Q: How does a nanobody grip a mostly helical surface where charged side chains, which favor water or a polar partner, lie beside hydrophobic ones that favor burial? The target is an integrase from an unclassified Mesorhizobium, possibly just one domain of it.

Target: MSKRDRELITELKAVLISQQYSPVVIRNYCAYAQEFLDCLAQRKILVADVTKARVERYLCDAIALFRRHRGRRPGPRWQQIPCAGIHALLRLVQGQWPPAPKATCAADALRFTICDEYETWLREERGFARPSIDAFLSEARHFLAWQLERCGANDLRIWASATSTGIWTCVR

Starting nanobody: EVKLVESGGGLVQPGGSLRLSCAASGSLASINIVGWYRQTPGKQRDLVADISSSGSTEYGDSVKGRFTISRDNTKNTVYLQMNSLKPEDTAVYYCYGLRYGKGAYWGQGTQVTVSS

A model of the two together, with the target as the first chain:
């Protein structure tokens, strides 16, 4: 393990702690991120250059190795922890991972913006842990889809203004 | 946003020395890892040396003991002192920076040629 890979794992651990993950989850994510970095080093692939296709190939190869070693397929959830660990590493390095869905219209772009600002507010102003933020975002997505269906894009501009001013309260 | 500009490349005889410079347009202190890769035609880029924001250095095996990387945050510049140069050191040298959350930055490269 190179000095740079060791430093990156140390930083990943610090970020996961700040995001209030449990110690067991942090240990597992860092272990899988390290295995991924070792694979990249063997192939001389810079972590900053990693693509979705590279991650998908790595995970397919890991399933194949599991089958050779165990004589059976891993369970459906076996991949979730390695995938989450690798994604956390790539977010640390590249800023966003996986890539955001591409907006197909102005209403999509507005809804994505509102949710991004709401997520930021939940994290930075309210200090919620990641699982709680995910639950709130799921509810916000349902509400914004309902609001758009009934009232159109102009009412979403009102919501965007509210998120910019931090008026995310139970008034809604 | 950071731009990296290399300078100091050129032609030198075997056994000679060169000093490469990499000037950062933004704050060098904001870059977590900065250093040098080199590439010869038809080959992958290879690590030459890098230095972290804490001052920790790493060197490629073929250059250990001959090359020294350093950084000067007041000049926003990273230096590579190359001594005891060999024909095998002939390559395009690229400055490289990694900023967590922003990805990698590459310079346009500077040619180093070691030849009699």
């Amino acid at each position: 393990m190179s000095k740079r890979d060791r430093e990156l794992i140390t930083e990943l651990k610090a970020v996961l702690i700040s995001q209030q993950y449990s110690p067991v989850v942090i240990r597992n994510y860092c272990a899988y991120a390290q295995e991924f970095l070792d694979c990249l080093a063997q192939r001389k692939i810079l972590v900053a250059d990693v693509t979705k296709a590279r991650v998908e190939r790595y995970l397919c190869d890991a399933i194949a190795l599991f089958r050779r070693h165990r004589g059976r397929r891993p369970g459906p959830r076996w991949q979730q922890i390695p995938c989450a660990g690798i994604h956390a590493l790539l977010r640390l390095v590249q800023g966003q991972w996986p890539p955001a869905p591409k907006a197909t219209c102005a209403a999509d772009a507005l809804r994505f913006t509102i949710c991004d600002e709401y997520e930021t507010w939940l994290r930075e102003e309210r200090g919620f842990a990641r699982p709680s933020i995910d639950a709130f975002l799921s509810e916000a997505r349902h509400f914004l889809a309902w609001q758009l269906e009934r009232c159109g894009a102009n009412d979403l501009r009102i919501w965007a203004s509210a998120t910019s001013t931090g008026i995310w309260t139970c008034v809604r | 946003e950071v731009k990296l500009v290399e300078s100091g490349g050129g032609l030198v005889q075997p056994g000679g020395s060169l000093r490469l410079s990499c000037a950062a347009s933004g704050s060098l202190a904001s870059i977590n890892i900065v250093g040098w890769y080199r590439q010869t035609p038809g080959k992958q880029r290879d690590l030459v040396a890098d230095i972290s924001s804490s001052g920790s250095t790493e060197y490629g095996d073929s250059v250990k003991g001959r090359f020294t990387i350093s950084r000067d945050n007041t000049k926003n510049t990273v230096y590579l002192q190359m001594n005891s140069l060999k024909p095998e050191d002939t390559a395009v040298y690229y400055c490289y920076g990694l900023r967590y959350g922003k990805g990698a930055y590459w310079g346009q490269g500077t040619q180093v040629t070691v030849s009699s």

A: It has to meet each patch with suitable chemistry. Every structure and outcome here is a prediction, with no binding measurements behind it. Numbering runs sequentially along each chain, not by an antibody scheme.

At the start, the nanobody's I33, D50, S56 and E58 surround the target's R4. Its CDR3 loop meets target L8, E11, L92 and V93, while its framework reaches target K44 and L46.

Q: The first trial is G103F, in CDR3. What happens?

A: Predicted affinity decreases sharply. The backbone of G103 hydrogen-bonds to that of target V93, and with phenylalanine the nanobody has no reliable placement. A bulky ring may obstruct that close approach.

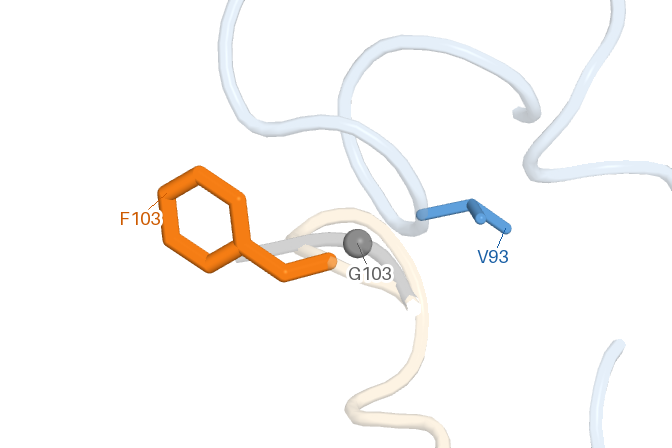
G103F laid onto the earlier pose near target V93, with the old residue gray, the new one orange and the target's residues blue. Only one of the repeated predictions is pictured each time, with dashes for its possible hydrogen bonds; the text follows the consensus of the predictions, so the two can differ.

Q: What about S52L and E58F in CDR2, with R99I in CDR3?

A: The combination underperforms badly in silico. Originally S52 grazes target R4 and E7, E58 rests against R4, and R99 brushes V93. The variant's position is uncertain. Hydrophobic groups may suit the charged patch poorly, but this trial cannot single out a mutation.

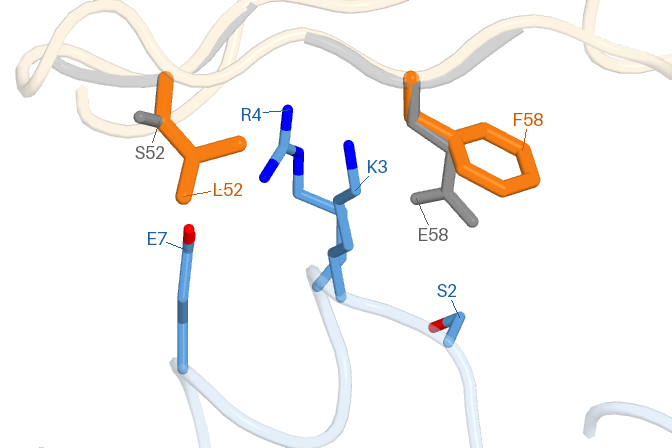
E58F and S52L laid onto the earlier pose near target K3, R4 and E7.

Q: And I33V in CDR1, I51T in CDR2 and L98G in CDR3?

A: Predicted affinity decreases steeply, and no dependable complex emerges. I33 lies against target R4, while I51 only skims R4 and L98 skims A48 and V93. Shrinking all three might loosen the loops' support, though their effects cannot be separated.

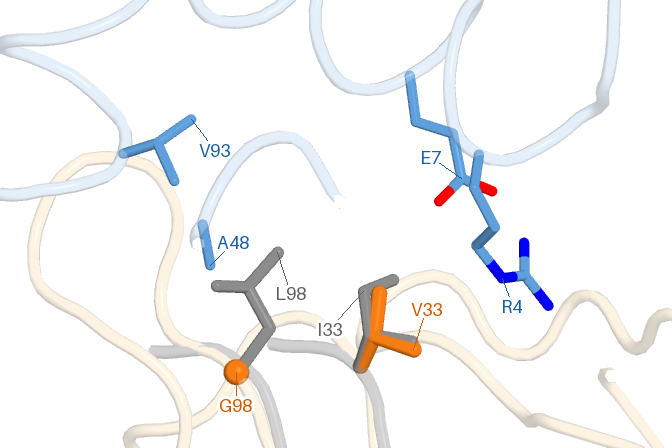
I33V and L98G laid onto the earlier pose near target R4, E7, A48 and V93.

Q: How does E58Q fare alone?

A: It outperforms the starting nanobody in silico and becomes the working design. Glutamine rests against target R4 just as glutamate does, so the contacts do not explain the gain. The amide keeps a similar shape without the charge, which may be easier to accommodate where the nanobody's D50 already pairs with R4.

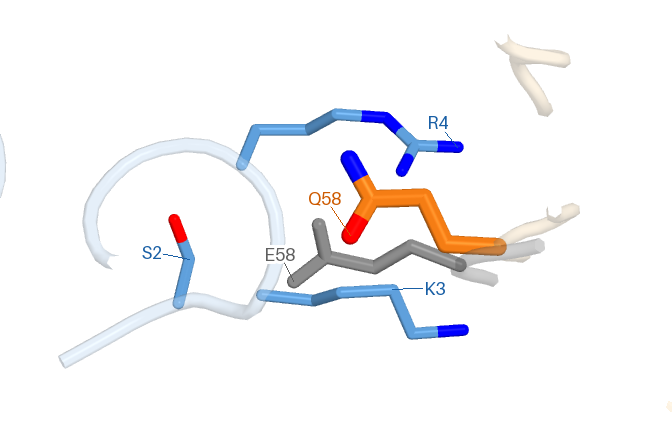
E58Q beside target S2, K3 and R4.

Q: What does Y100K do in CDR3?

A: It causes a large decrease in predicted affinity. Y100 nestles against target L8, E11 and L92, whereas the lysine variant finds no trustworthy placement. Lysine could in principle pair with E11, but it probably cannot replace a broad ring against the leucines.

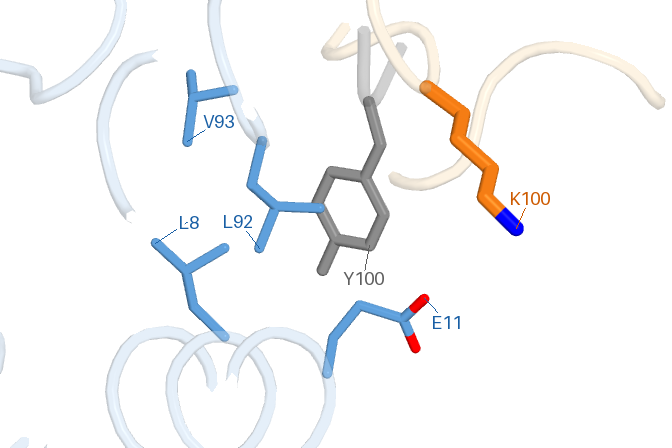
Y100K laid onto the earlier pose near target L8, E11, L92 and V93.

Q: And G101W, next door?

A: Predicted affinity is essentially unchanged, so the working design keeps glycine. G101 forms backbone hydrogen bonds with target L92 and V93. Tryptophan retains the L92 bond, lies against E11, V15, R91 and L92, and hydrogen-bonds to E11. The nanobody's L98 also settles against V93.

However, the backbone bonds to V93 from positions 101 and 103 disappear, as does a hydrogen bond from S56 to target R4. Gains and losses seem to cancel.

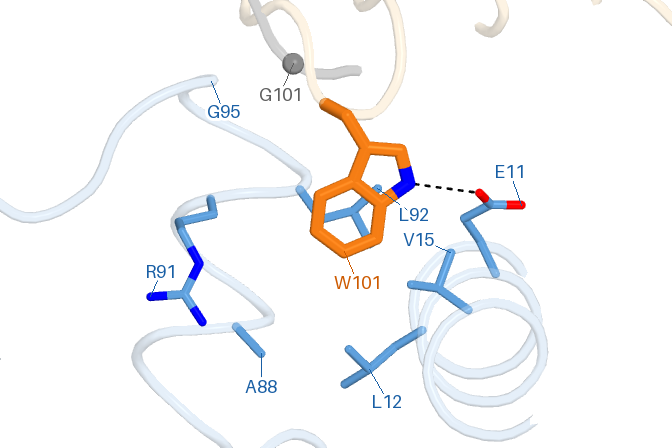
G101W among target E11, V15, R91 and L92.

Q: What comes of G103S?

A: It underperforms the working design by a wide margin in silico. With the pose now doubtful, the backbone bond to target V93 cannot be counted on. Since serine and phenylalanine both fare poorly, this position may need glycine's backbone freedom or its lack of a side chain.

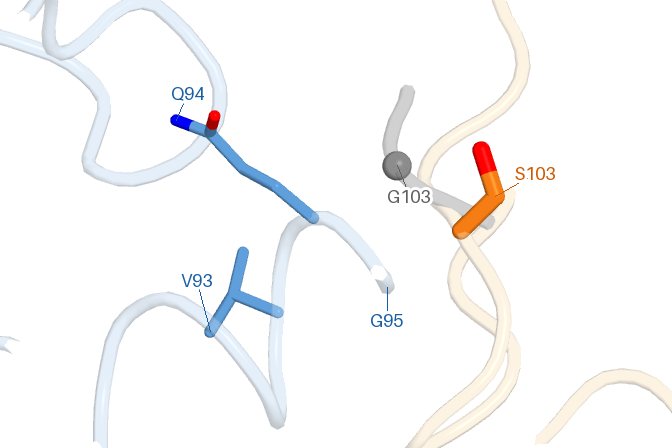
G103S near target V93, Q94 and G95.

Q: How about S52L by itself?

A: Predicted affinity decreases greatly. Serine makes only glancing contact with target R4, yet leucine leaves the nanobody without a credible pose. A branched hydrophobic group may crowd this charged spot while offering no hydrogen bond. It could be enough to account for the earlier result with E58F and R99I.

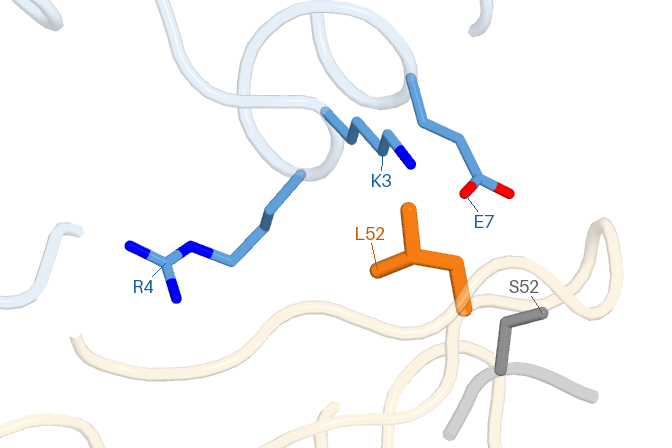
S52L near target K3, R4 and E7.

Q: What is the effect of D50Q in CDR2?

A: The variant heavily underperforms in silico. D50 sits against target R4 and forms a salt bridge with it. Glutamine is longer and neutral, so it cannot reproduce that pairing, which plausibly explains why no clear binding arrangement appears.

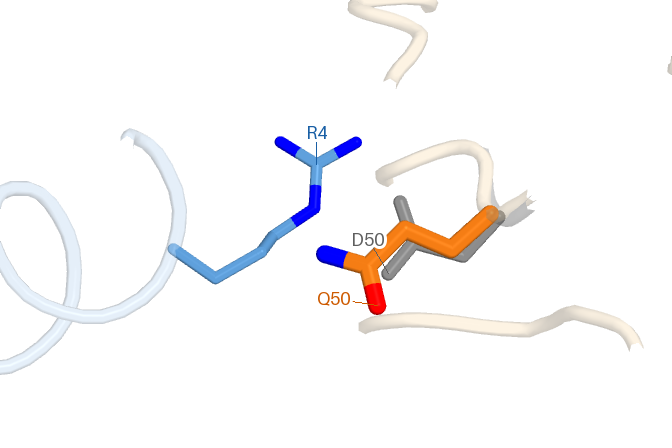
D50Q laid onto the earlier pose near target R4.

Q: And Y100A?

A: Again predicted affinity decreases sharply, and the placement is unreliable. Alanine's methyl group is too small to cover target L8, E11 and L92 as tyrosine does. Together with the lysine result, this suggests that the ring's broad surface matters.

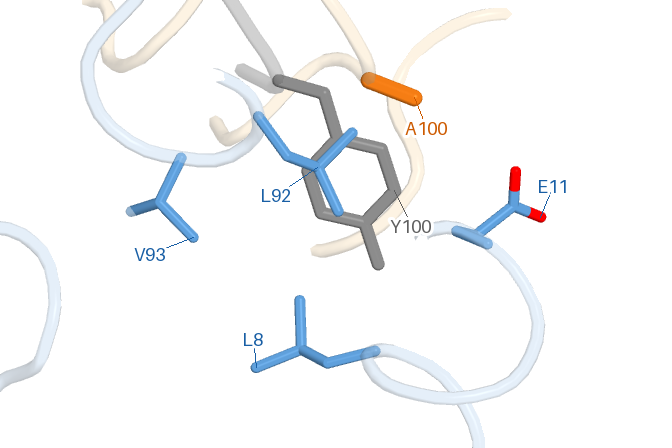
Y100A near target L8, E11, L92 and V93.

Q: What happens with S52N?

A: Predicted affinity increases, and N52 joins Q58 in the working design. Where serine only grazes target R4, asparagine lies against it and hydrogen-bonds to E7. Elsewhere, framework Q44 gains a hydrogen bond to the backbone of target R43. Given the leucine result, extra reach at position 52 seems useful when the side chain is polar.

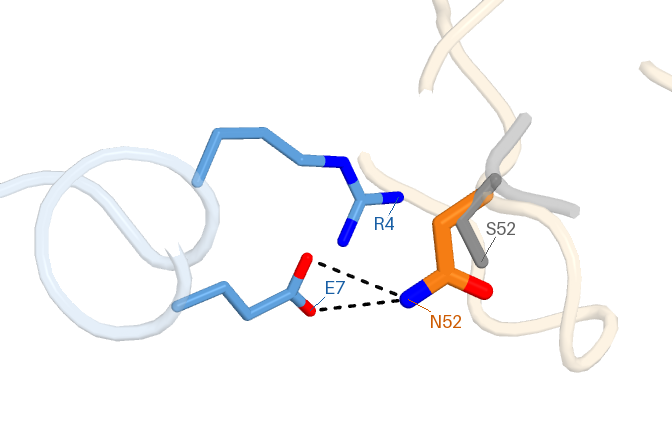
S52N beside target R4 and E7.

Q: How do I33V, R99K and G101W do together?

A: They outperform the working design in silico, and all three are carried forward. V33 keeps isoleucine's contact with target R4, and K99, like arginine, only brushes V93. W101 spreads over V15, R91 and L92, keeping the backbone bond to L92 but not the one to V93. This time G103 holds its own bond to V93.

The added surface may help, but G101W alone makes no difference in the earlier background, so no single mutation can take the credit.

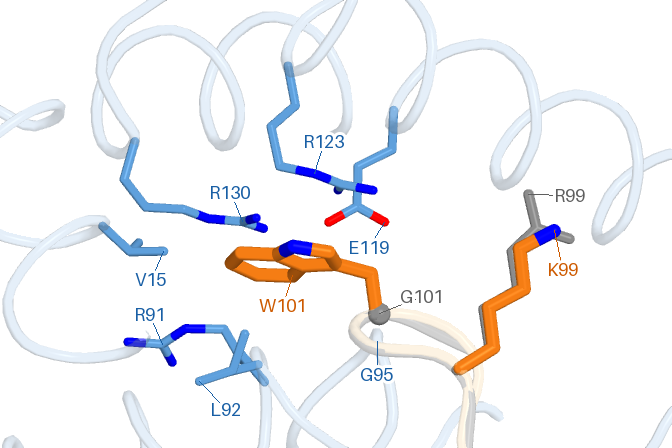
G101W and R99K near target V15, R91 and L92, with the old nanobody laid onto the new pose.

Q: What does D50Q do in this background?

A: Once more, the decrease in predicted affinity is large. The salt bridge to target R4 is no longer possible, and the pose is uncertain. The mutations adopted since apparently do not compensate.

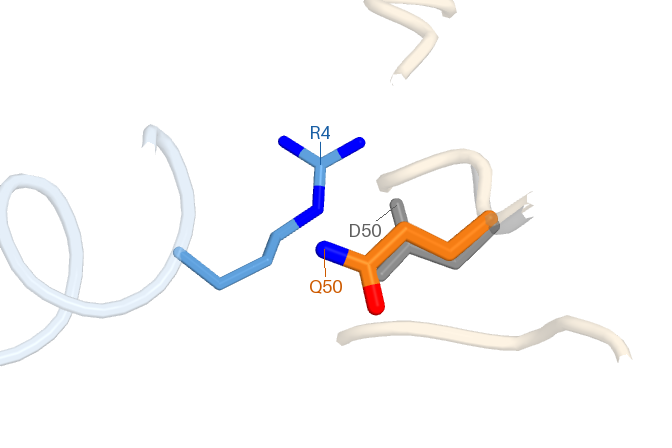
D50Q laid onto the working design's pose near target R4.

Q: And V33S?

A: It performs about as well as the working design in silico, and valine stays. Serine only skims target R4, where valine sits snugly. Meanwhile N52 moves against target E7, and Q58 hydrogen-bonds to the backbone of target K3, perhaps offsetting the loss.

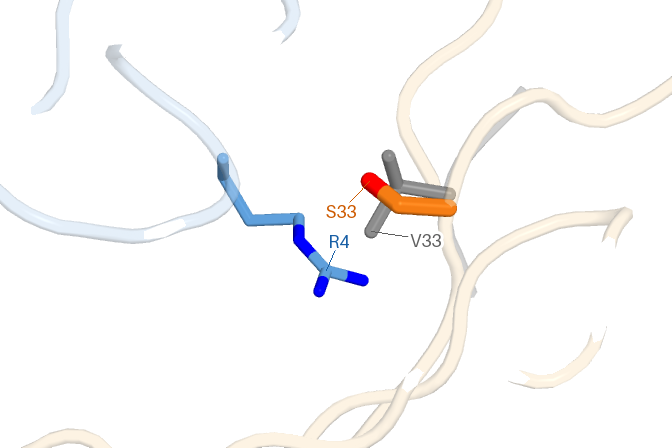
V33S beside target R4.

Q: What about V33M, S56Y and Q58D?

A: This set underperforms severely in silico and yields no convincing complex. In the working design, V33 and Q58 flank target R4, and the backbone of CDR2's S56 hydrogen-bonds to it. Larger residues at 33 and 56 could crowd the arginine, while aspartate at 58 shortens the side chain and restores a charge. Their separate roles remain unknown.

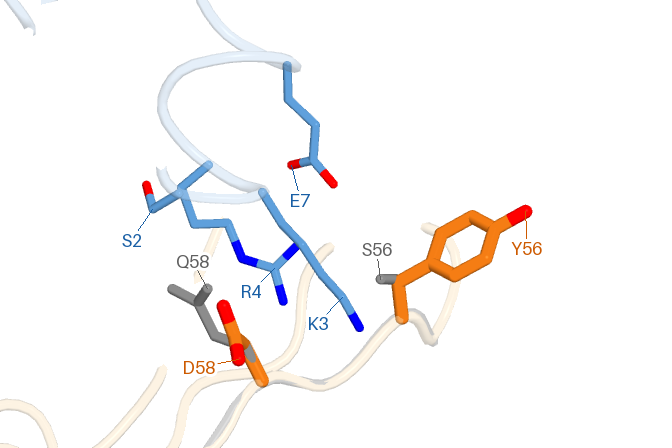
S56Y and Q58D laid onto the earlier pose near target K3, R4 and E7.

Q: How does D50E fare?

A: Predicted affinity decreases steeply. Glutamate keeps the charge that aspartate uses to pair with target R4, yet no stable placement is predicted. Both glutamate and glutamine are a carbon longer than aspartate, suggesting that this position demands a precise reach and that charge alone is insufficient.

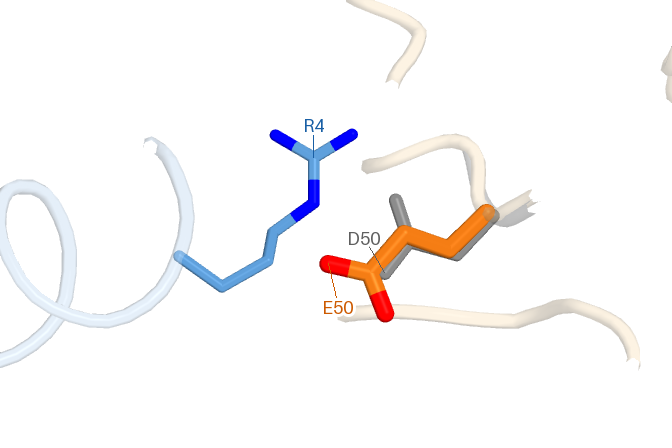
D50E laid onto the earlier pose near target R4.

Q: Which design comes out best overall?

A: The one carrying I33V, S52N, E58Q, R99K and G101W. It far outperforms the starting nanobody in silico, and its interface is predicted with confidence.

Final nanobody: EVKLVESGGGLVQPGGSLRLSCAASGSLASINVVGWYRQTPGKQRDLVADINSSGSTQYGDSVKGRFTISRDNTKNTVYLQMNSLKPEDTAVYYCYGLKYWKGAYWGQGTQVTVSS

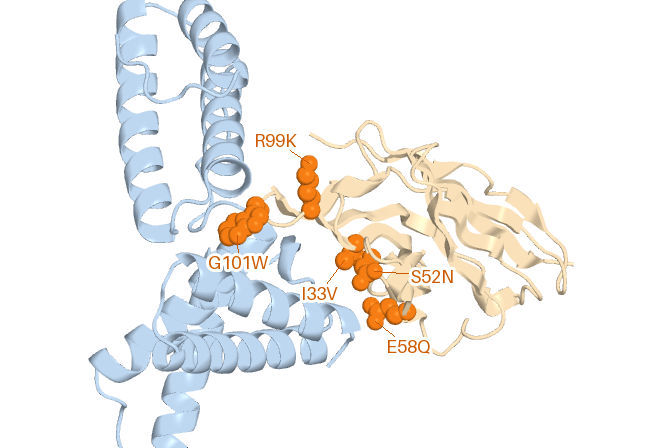
The whole final complex, with the target pale blue, the nanobody pale orange and the side chains that differ from the start as orange spheres.

Q: What does this target want from a binder?

A: Around target R4, the predictions favor a short acid at nanobody position 50, an asparagine at 52 that also reaches target E7, and neutral glutamine at 58. Position 33 accepts valine or serine, while the backbones of S56 and T57 bond to target R4 and K3.

In CDR3, they favor tyrosine at 100 against target L8, E11 and L92, and glycine at 103 beside V93. Tryptophan at 101 covers V15, R91 and L92, though a gain appears only in combination. In the framework, Y37 and W106 cover target L46, D46 pairs with K44, and Q44 bonds to the backbone of R43, but no trial tests these positions.

The predictions argue against lengthening D50, placing leucine at 52, giving up the ring at 100, or adding a side chain at 103.